Ranking minibinder variants against an aldolase

The target is 4-hydroxy-4-methyl-2-oxoglutarate aldolase from Alphaproteobacteria. Its site consists mostly of strands and loops, where hydrophobic side chains lie among glycines and a few charged residues.

Target sequence: MTDRFATADLNDAHPEKVRRCSLPFIDFGGKNHFCGPIRTIVTMEDTKRAKALFQEPGNGQVIVVDGGGSLNTALLGDIQAAVLRDNGWAGIIIHGAIRDAAEMSGIDIGVKALGSCFIRPRQEGVGAVDVPVAFGHVLFETGQYVYCDPDGILVADAPLI

Starting minibinder, 94 residues: MKLEKLEEIGKKHNLEDGFAKEKDGRIEVYFKEPGKPPELVAVLDLKKFSKEDLEFIQRYLENYAKRYFSDEELAEKYVEAIKELFKEIEKERQ

Computed backbone of the complex, before any changes:
């Protein structure tokens, strides 16, 4: 039901209910429209905790990963993107980089990131899940709602549709 | 935790008001360029963060300040304010 939206239309209809992420993200995944309740994670060049979150049932949720904007390592590759799709996640937003961009485009899930980098991350387990993360002049919290399309990322405190 | 001095950290390092403040039991950290609104860059929920998480977040914020500010002098003030903030957090946890 929620795949039939445009961020421009949502902003026009609900200007006081939406907050816009101001960073220019690139769509790497096979879907360019995705939305859902948010789950957050903060990490830095490490994916051990992120992979554990990816294994949970997605239930149509969107993961917001704050990697500090680092393009020094990837935080998602094609194998883990397929895990997200298979577990029912609607998509993922990465304040950071992905790898396997060519393969990623064929995976039926939303993936937004700042760029790509082929370097593998650490697996030490630093970071935290379901904590507030902030980037692009927007606060993201678990339980909020996000709407993503080629024009950008909108955040709301309650469902818009 | 006794974080009544959060706002004083910014003043000590000659930053504009609001570098760090408490809201709803969490510590909010802001970066501010002159002439622009402050940007919230971190929310520290000390109940959820391990010592290792806090060390990671400190390093993350220091590196982010260096990328965020084009004025190197201002970036250095934020790095030092971040170091003092996390030093005070560590004191309160002991």
């Amino acid at each position: 039901m929620t795949d039939r939206f445009a961020t421009a239309d949502l902003n026009d209809a609900h200007p006081e209910k939406v907050r816009r992420c101001s960073l220019p993200f690139i769509d790497f995944g096979g879907k360019n429209h995705f939305c859902g309740p948010i789950r957050t994670i903060v990490t830095m060049e490490d994916t051990k905790r992120a992979k554990a979150l990816f294994q949970e049932p997605g239930n149509g949720q969107v993961i917001v990963v704050d990697g500090g904007g680092s393009l020094n390592t990837a935080l998602l590759g094609d194998i883990q993107a397929a895990v997200l799709r298979d577990n029912g996640w609607a998509g993922i937003i990465i304040h950071g980089a992905i790898r396997d961009a060519a393969e990623m485009s064929g995976i039926d899930i939303g993936v937004k990131a700042l760029g790509s980098c082929f370097i593998r991350p650490r697996q030490e387990g630093v970071g935290a899940v379901d904590v507030p993360v902030a980037f692009g002049h927007v606060l993201f919290e678990t339980g909020q709602y996000v709407y993503c399309d080629p024009d950008g990322i909108l955040v709301a405190d309650a469902p818009l549709i | 935790m006794k974080l009544e001095k959060l706002e004083e950290i910014g003043k000590k390092h000659n930053l504009e008001d609001g570098f760090a403040k408490e809201k709803d039991g969490r510590i909010e950290v802001y970066f501010k360029e002159p002439g622009k609104p402050p940007e919230l860059v971190a929310v520290l929920d000390l109940k959820k963060f391990s010592k290792e998480d806090l060390e990671f977040i400190q390093r993350y914020l220091e590196n982010y300040a260096k990328r965020y500010f084009s004025d190197e002098e201002l970036a250095e003030k934020y790095v030092e304010a971040i170091k003092e903030l996390f030093k005070e957090i560590e004191k309160e946890r002991q």

Every structure and every statement about binding here comes from computation, with no experiment behind it.

At the start, the binder's second helix lies across target V42, T43 and M44 and the loops around G68 and G127. Its second and third strands meet target P132, A134, L139 and E141. Each candidate adds one mutation to the working design, the best variant so far, and is compared with it.

Candidate 1. E39L changes a third-strand glutamate that rests against target H137 and hydrogen-bonds to its backbone. Predicted affinity is lower. No reliable pose emerges, though leucine's inability to make that hydrogen bond may contribute.

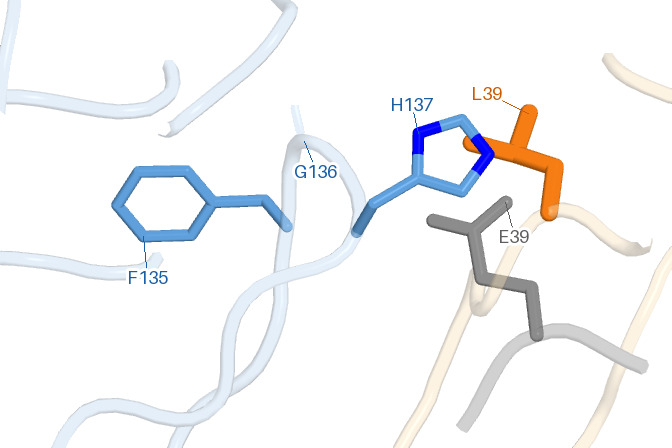
E39L near target F135, G136 and H137, with the old side chain in gray, the new one in orange and target residues in blue. Each close-up shows one of several predicted models, with close polar atoms joined by dashes; some don't hold up in repeat predictions, and the text doesn't count them.

Candidate 2. In the second helix, D53M replaces an aspartate that forms a salt bridge with target R49 and touches A128. The modelled interaction gets weaker. The binder's placement becomes uncertain, plausibly because neutral methionine cannot keep the charge pair.

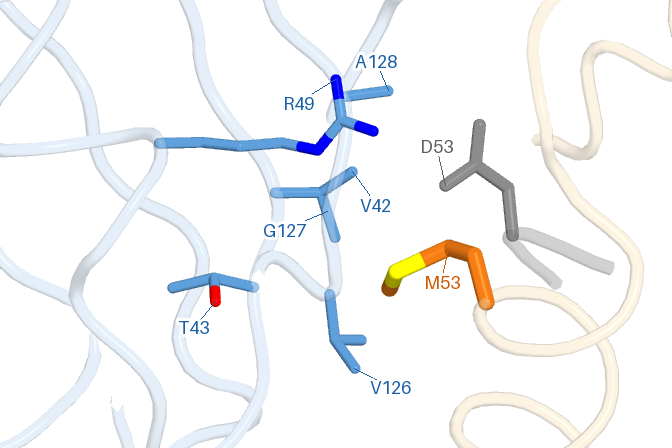
D53M with target R49, A128 and nearby residues.

Candidate 3. K48L alters a loop lysine that only grazes target D130. Predicted affinity falls sharply, and the complex cannot be modelled with confidence. So faint a contact does not explain the drop, although longer-range charge attraction could matter.

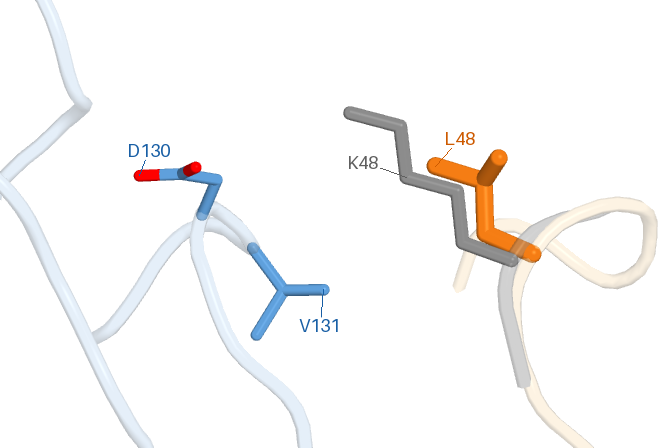
K48L laid onto the earlier design's pose, beside target D130 and V131.

Candidate 4. F56Q exchanges a second-helix phenylalanine, packed against target V42, T43, M44, V126 and G127, for glutamine. The modelled interaction gets much stronger, and this becomes the working design. Q56 lies against target R49 and G127. Binder I57, R59 and Y60 gain contacts with target V131, V126 and T43 respectively, while Y60 and R67 lose theirs with target G68. A slimmer, polar side chain may suit the loop backbone and let the helix settle differently.

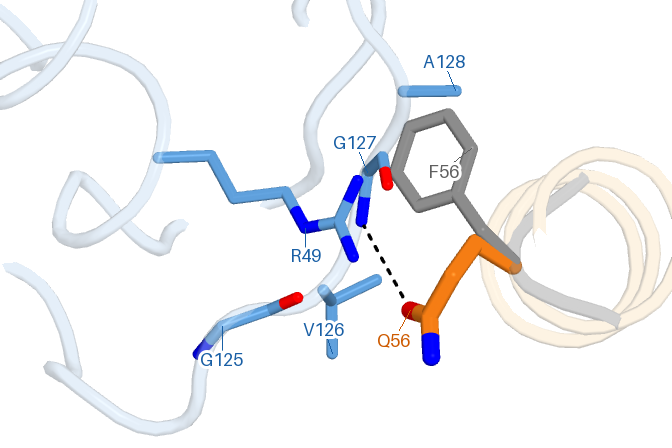
F56Q near target R49 and G125 to A128, with the old binder laid onto the new pose.

Candidate 5. Q56Y puts tyrosine where that glutamine meets target R49 and G127. Predicted affinity is lower, so Q56 stays. Tyrosine touches target V42, T43, V126 and G127 and hydrogen-bonds to the M44 backbone, but the contacts just gained by binder I57, R59 and Y60 disappear. A ring here seems to make its own contacts at its neighbours' expense.

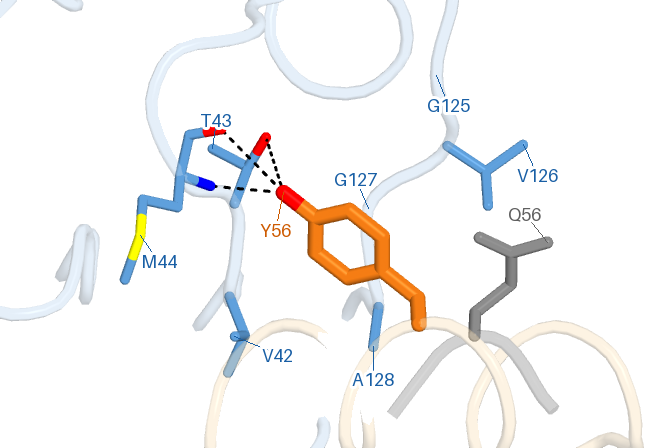
Q56Y with target V42 to M44 and G125 to A128.

Candidate 6. On the second strand, R26P replaces the arginine that pairs with target E141. The result is a much weaker modelled interaction. Proline makes no lasting target contact, and binder Q56 and R59 slip off target R49 and V126. The lost salt bridge is a likely cause, and proline may also distort the strand.

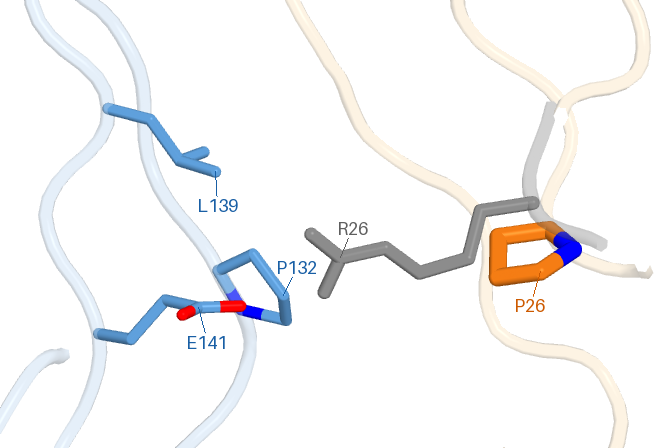
R26P beside target P132, L139 and E141.

Candidate 7. Y60M changes a second-helix tyrosine that covers target V42, T43 and M44 and hydrogen-bonds to D66. Predicted affinity drops. In a shifted pose, methionine touches target V42, M44, D66, G67 and G68, while binder F49 and I57 lose target P132 and V131. A flexible chain probably supports this patch less well than a flat ring.

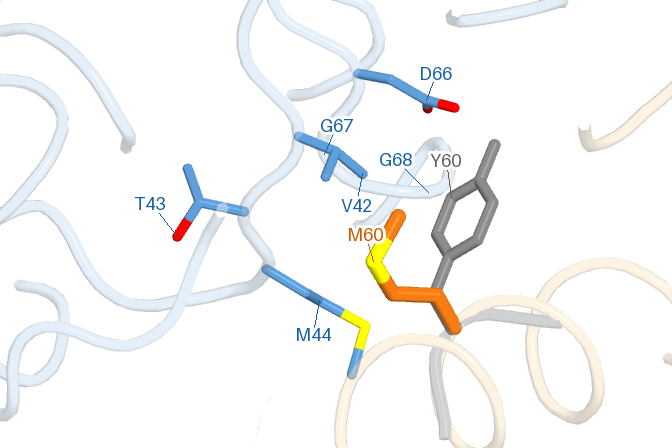
Y60M near target V42 to M44 and D66 to G68, with the old binder laid onto the new pose.

Candidate 8. Y60L substitutes leucine for the same tyrosine, which contacts target V42 to M44 and D66. The modelled interaction weakens. The binder shifts, and leucine reaches target M44, G67 and G68 but misses V42 and T43. Hydrophobicity alone appears insufficient without the ring's shape and reach.

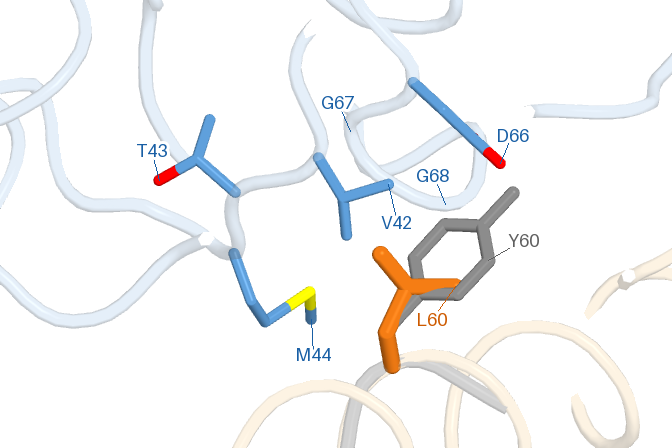
Y60L near target V42 to M44 and D66 to G68, with the old binder laid onto the new pose.

Candidate 9. Y60R brings arginine to the tyrosine's place against target V42 to M44 and D66. Predicted affinity is far lower, with no dependable pose. Arginine could in principle pair with D66, but burying its charge against valine and methionine is probably costly.

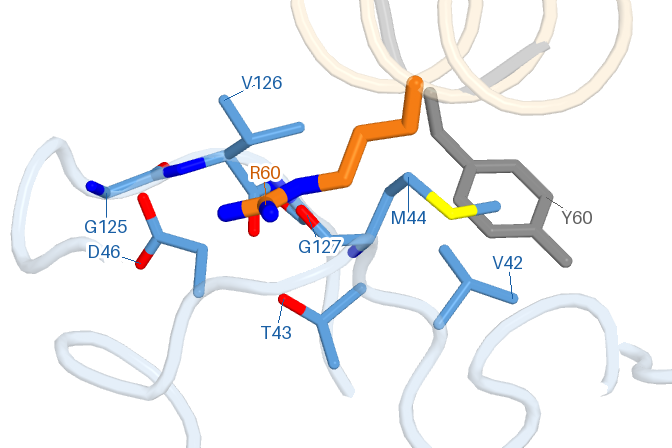
Y60R laid onto the earlier design's pose, near target V42 to M44, D46 and V126.

Candidate 10. Y60F removes the hydroxyl from the tyrosine that hydrogen-bonds to target D66 and lies on V42 to M44. Predicted affinity is higher, and the mutation joins F56Q in the working design. Phenylalanine touches all those residues and adds G68. Binder R67 gains target M44 and S70, while Q56 leaves target R49. The ring appears to be what counts, and the hydrogen bond may not have repaid the cost of stripping water from the hydroxyl.

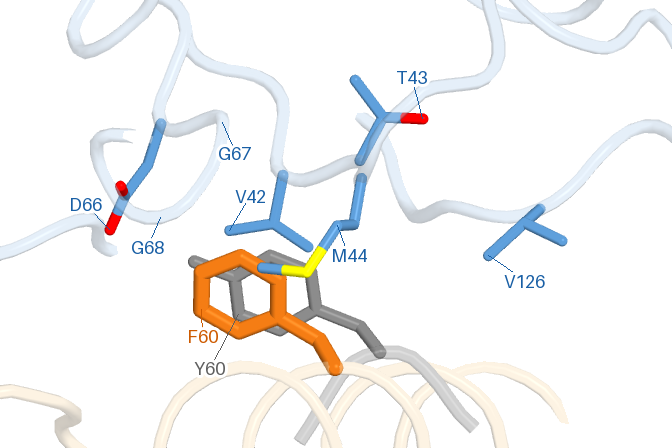
Y60F with target V42 to M44, D66 and G68.

Candidate 11. A42K lengthens a third-strand alanine that just brushes target A134. The modelled interaction gets much weaker. Lysine forms a salt bridge with target D66, but the binder moves, its V43 leaving target L139 and its Q56 losing a hydrogen bond to the target G127 backbone. Making room for lysine seems to cost more than the charge pair returns.

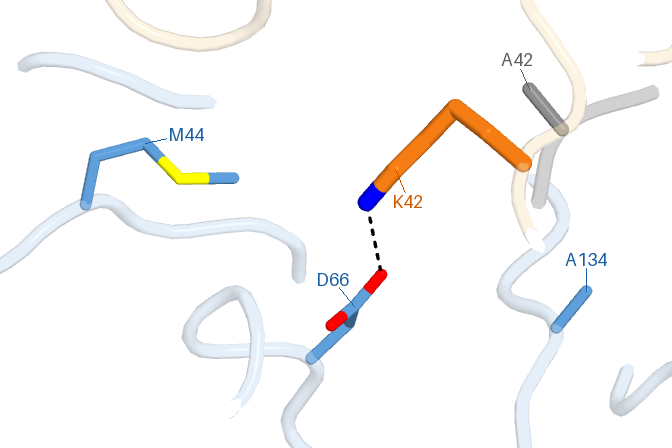
A42K with target M44, D66 and A134.

Candidate 12. E39Q neutralizes the third-strand glutamate, now only in light contact with target F135, G136 and H137. Predicted affinity drops steeply. Glutamine skims H137 in a shifted pose, and binder R59 and R67 lose their packing against target V126 and M44. Since leucine also fares poorly, the negative charge may matter, though the local contacts do not show why.

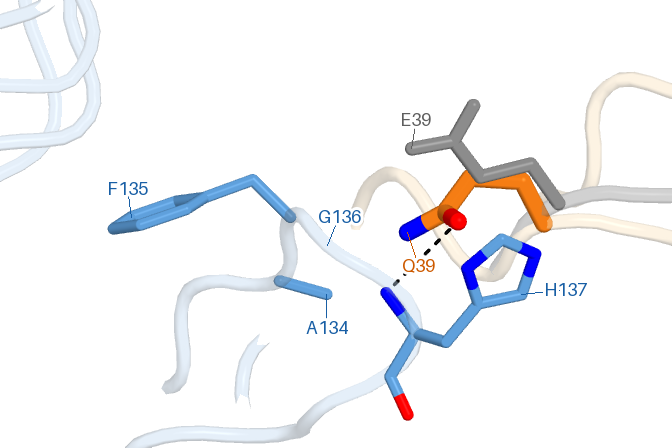
E39Q alongside target A134 to H137.

Candidate 13. Y64Q replaces a second-helix tyrosine resting on target G68. A weaker modelled interaction follows. Glutamine still touches G68, so the difference may lie in how broadly a ring covers the exposed glycine backbone.

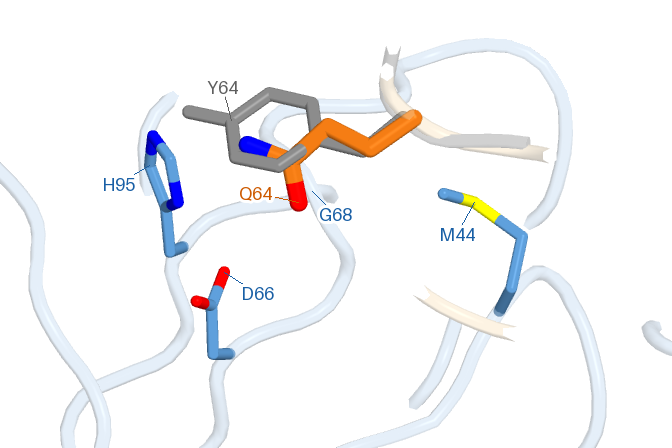
Y64Q near target M44, D66, G68 and H95.

Candidate 14. Y64F trims the hydroxyl from that same tyrosine on target G68. Predicted affinity is about unchanged, and the working design keeps Y64. Phenylalanine holds the G68 contact, although binder R59 loses target E124 and V126, and R67 loses target S70. The hydroxyl looks dispensable as long as the ring remains.

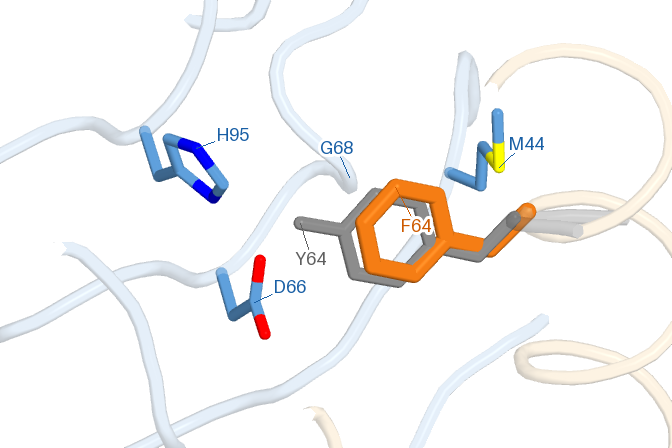
Y64F near target M44, D66, G68 and H95.

Candidate 15. Q56R changes the helix glutamine that now lies on target G127 and hydrogen-bonds to its backbone. The modelled interaction is far weaker, and no trustworthy pose is found. Arginine may be too large, as the rings seem to be, and nearby target R49 could repel it.

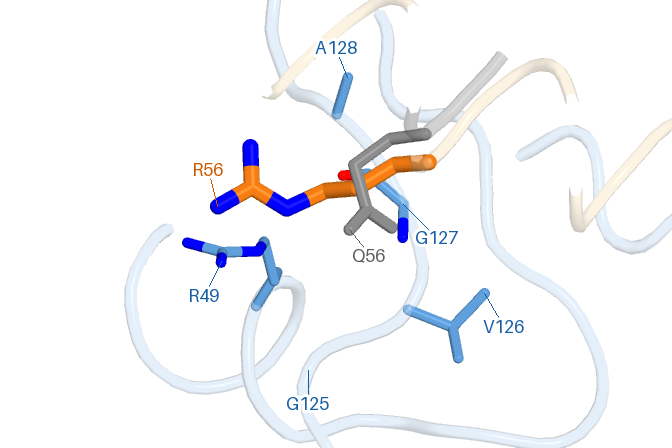
Q56R with target R49 and G125 to A128.

Candidate 16. F49M swaps a loop phenylalanine, packed against target V131 and P132, for methionine. Predicted affinity rises, and the mutation is carried forward. Methionine keeps only the V131 contact, but binder D53 now meets target V131 and binder I57 meets target V42. A flexible hydrophobic chain may let the adjoining helix fit more closely.

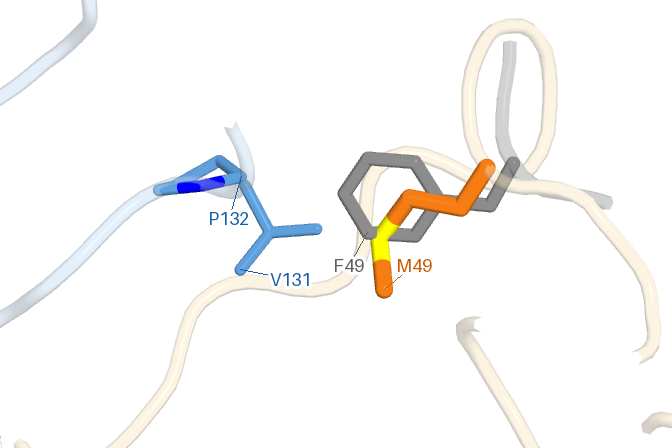
F49M beside target V131 and P132.

Candidate 17. N63G removes a second-helix side chain in marginal contact with target M44. The modelled interaction stays about the same, and N63 is retained. Glycine also just reaches M44. Binder M49 and R67 gain target P132 and N72, while Q56 and I57 lose target V126 and V42. The asparagine side chain probably contributes little.

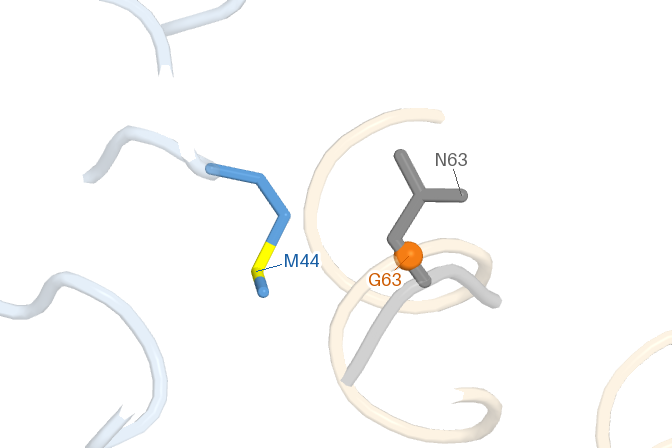
N63G next to target M44.

The best design overall is candidate 16, which combines F56Q, Y60F and F49M and has much higher predicted affinity than the start.

Final sequence: MKLEKLEEIGKKHNLEDGFAKEKDGRIEVYFKEPGKPPELVAVLDLKKMSKEDLEQIQRFLENYAKRYFSDEELAEKYVEAIKELFKEIEKERQ

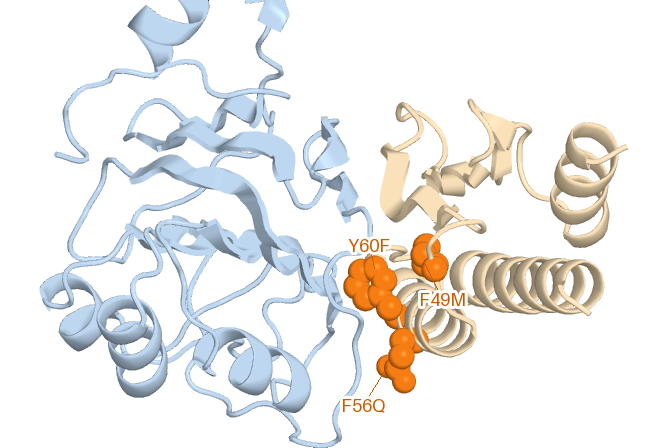
The whole final complex, with the target in pale blue, the binder in pale orange and side chains that differ from the start as orange spheres.

Against this target, the predictions favor a helix with aromatic rings at binder positions 60 and 64: phenylalanine over target V42 to M44 and D66, and tyrosine or phenylalanine over G68. At binder position 56 they favor neutral, polar glutamine against the target G127 backbone, and at 49 flexible methionine against target V131. In the final model, binder L40, V43 and I57 add hydrophobic contacts, while binder R26 and R67 form salt bridges with target E141 and E45.

The predictions also favor keeping the binder's charged R26, E39, K48 and D53, even where direct contact is faint. They disfavor rings or arginine at 56, the non-aromatic replacements tried at 60 and 64, and lysine in place of the small A42. A new hydrogen bond or salt bridge can accompany lower predicted affinity, so each is best weighed against what the rest of the interface loses.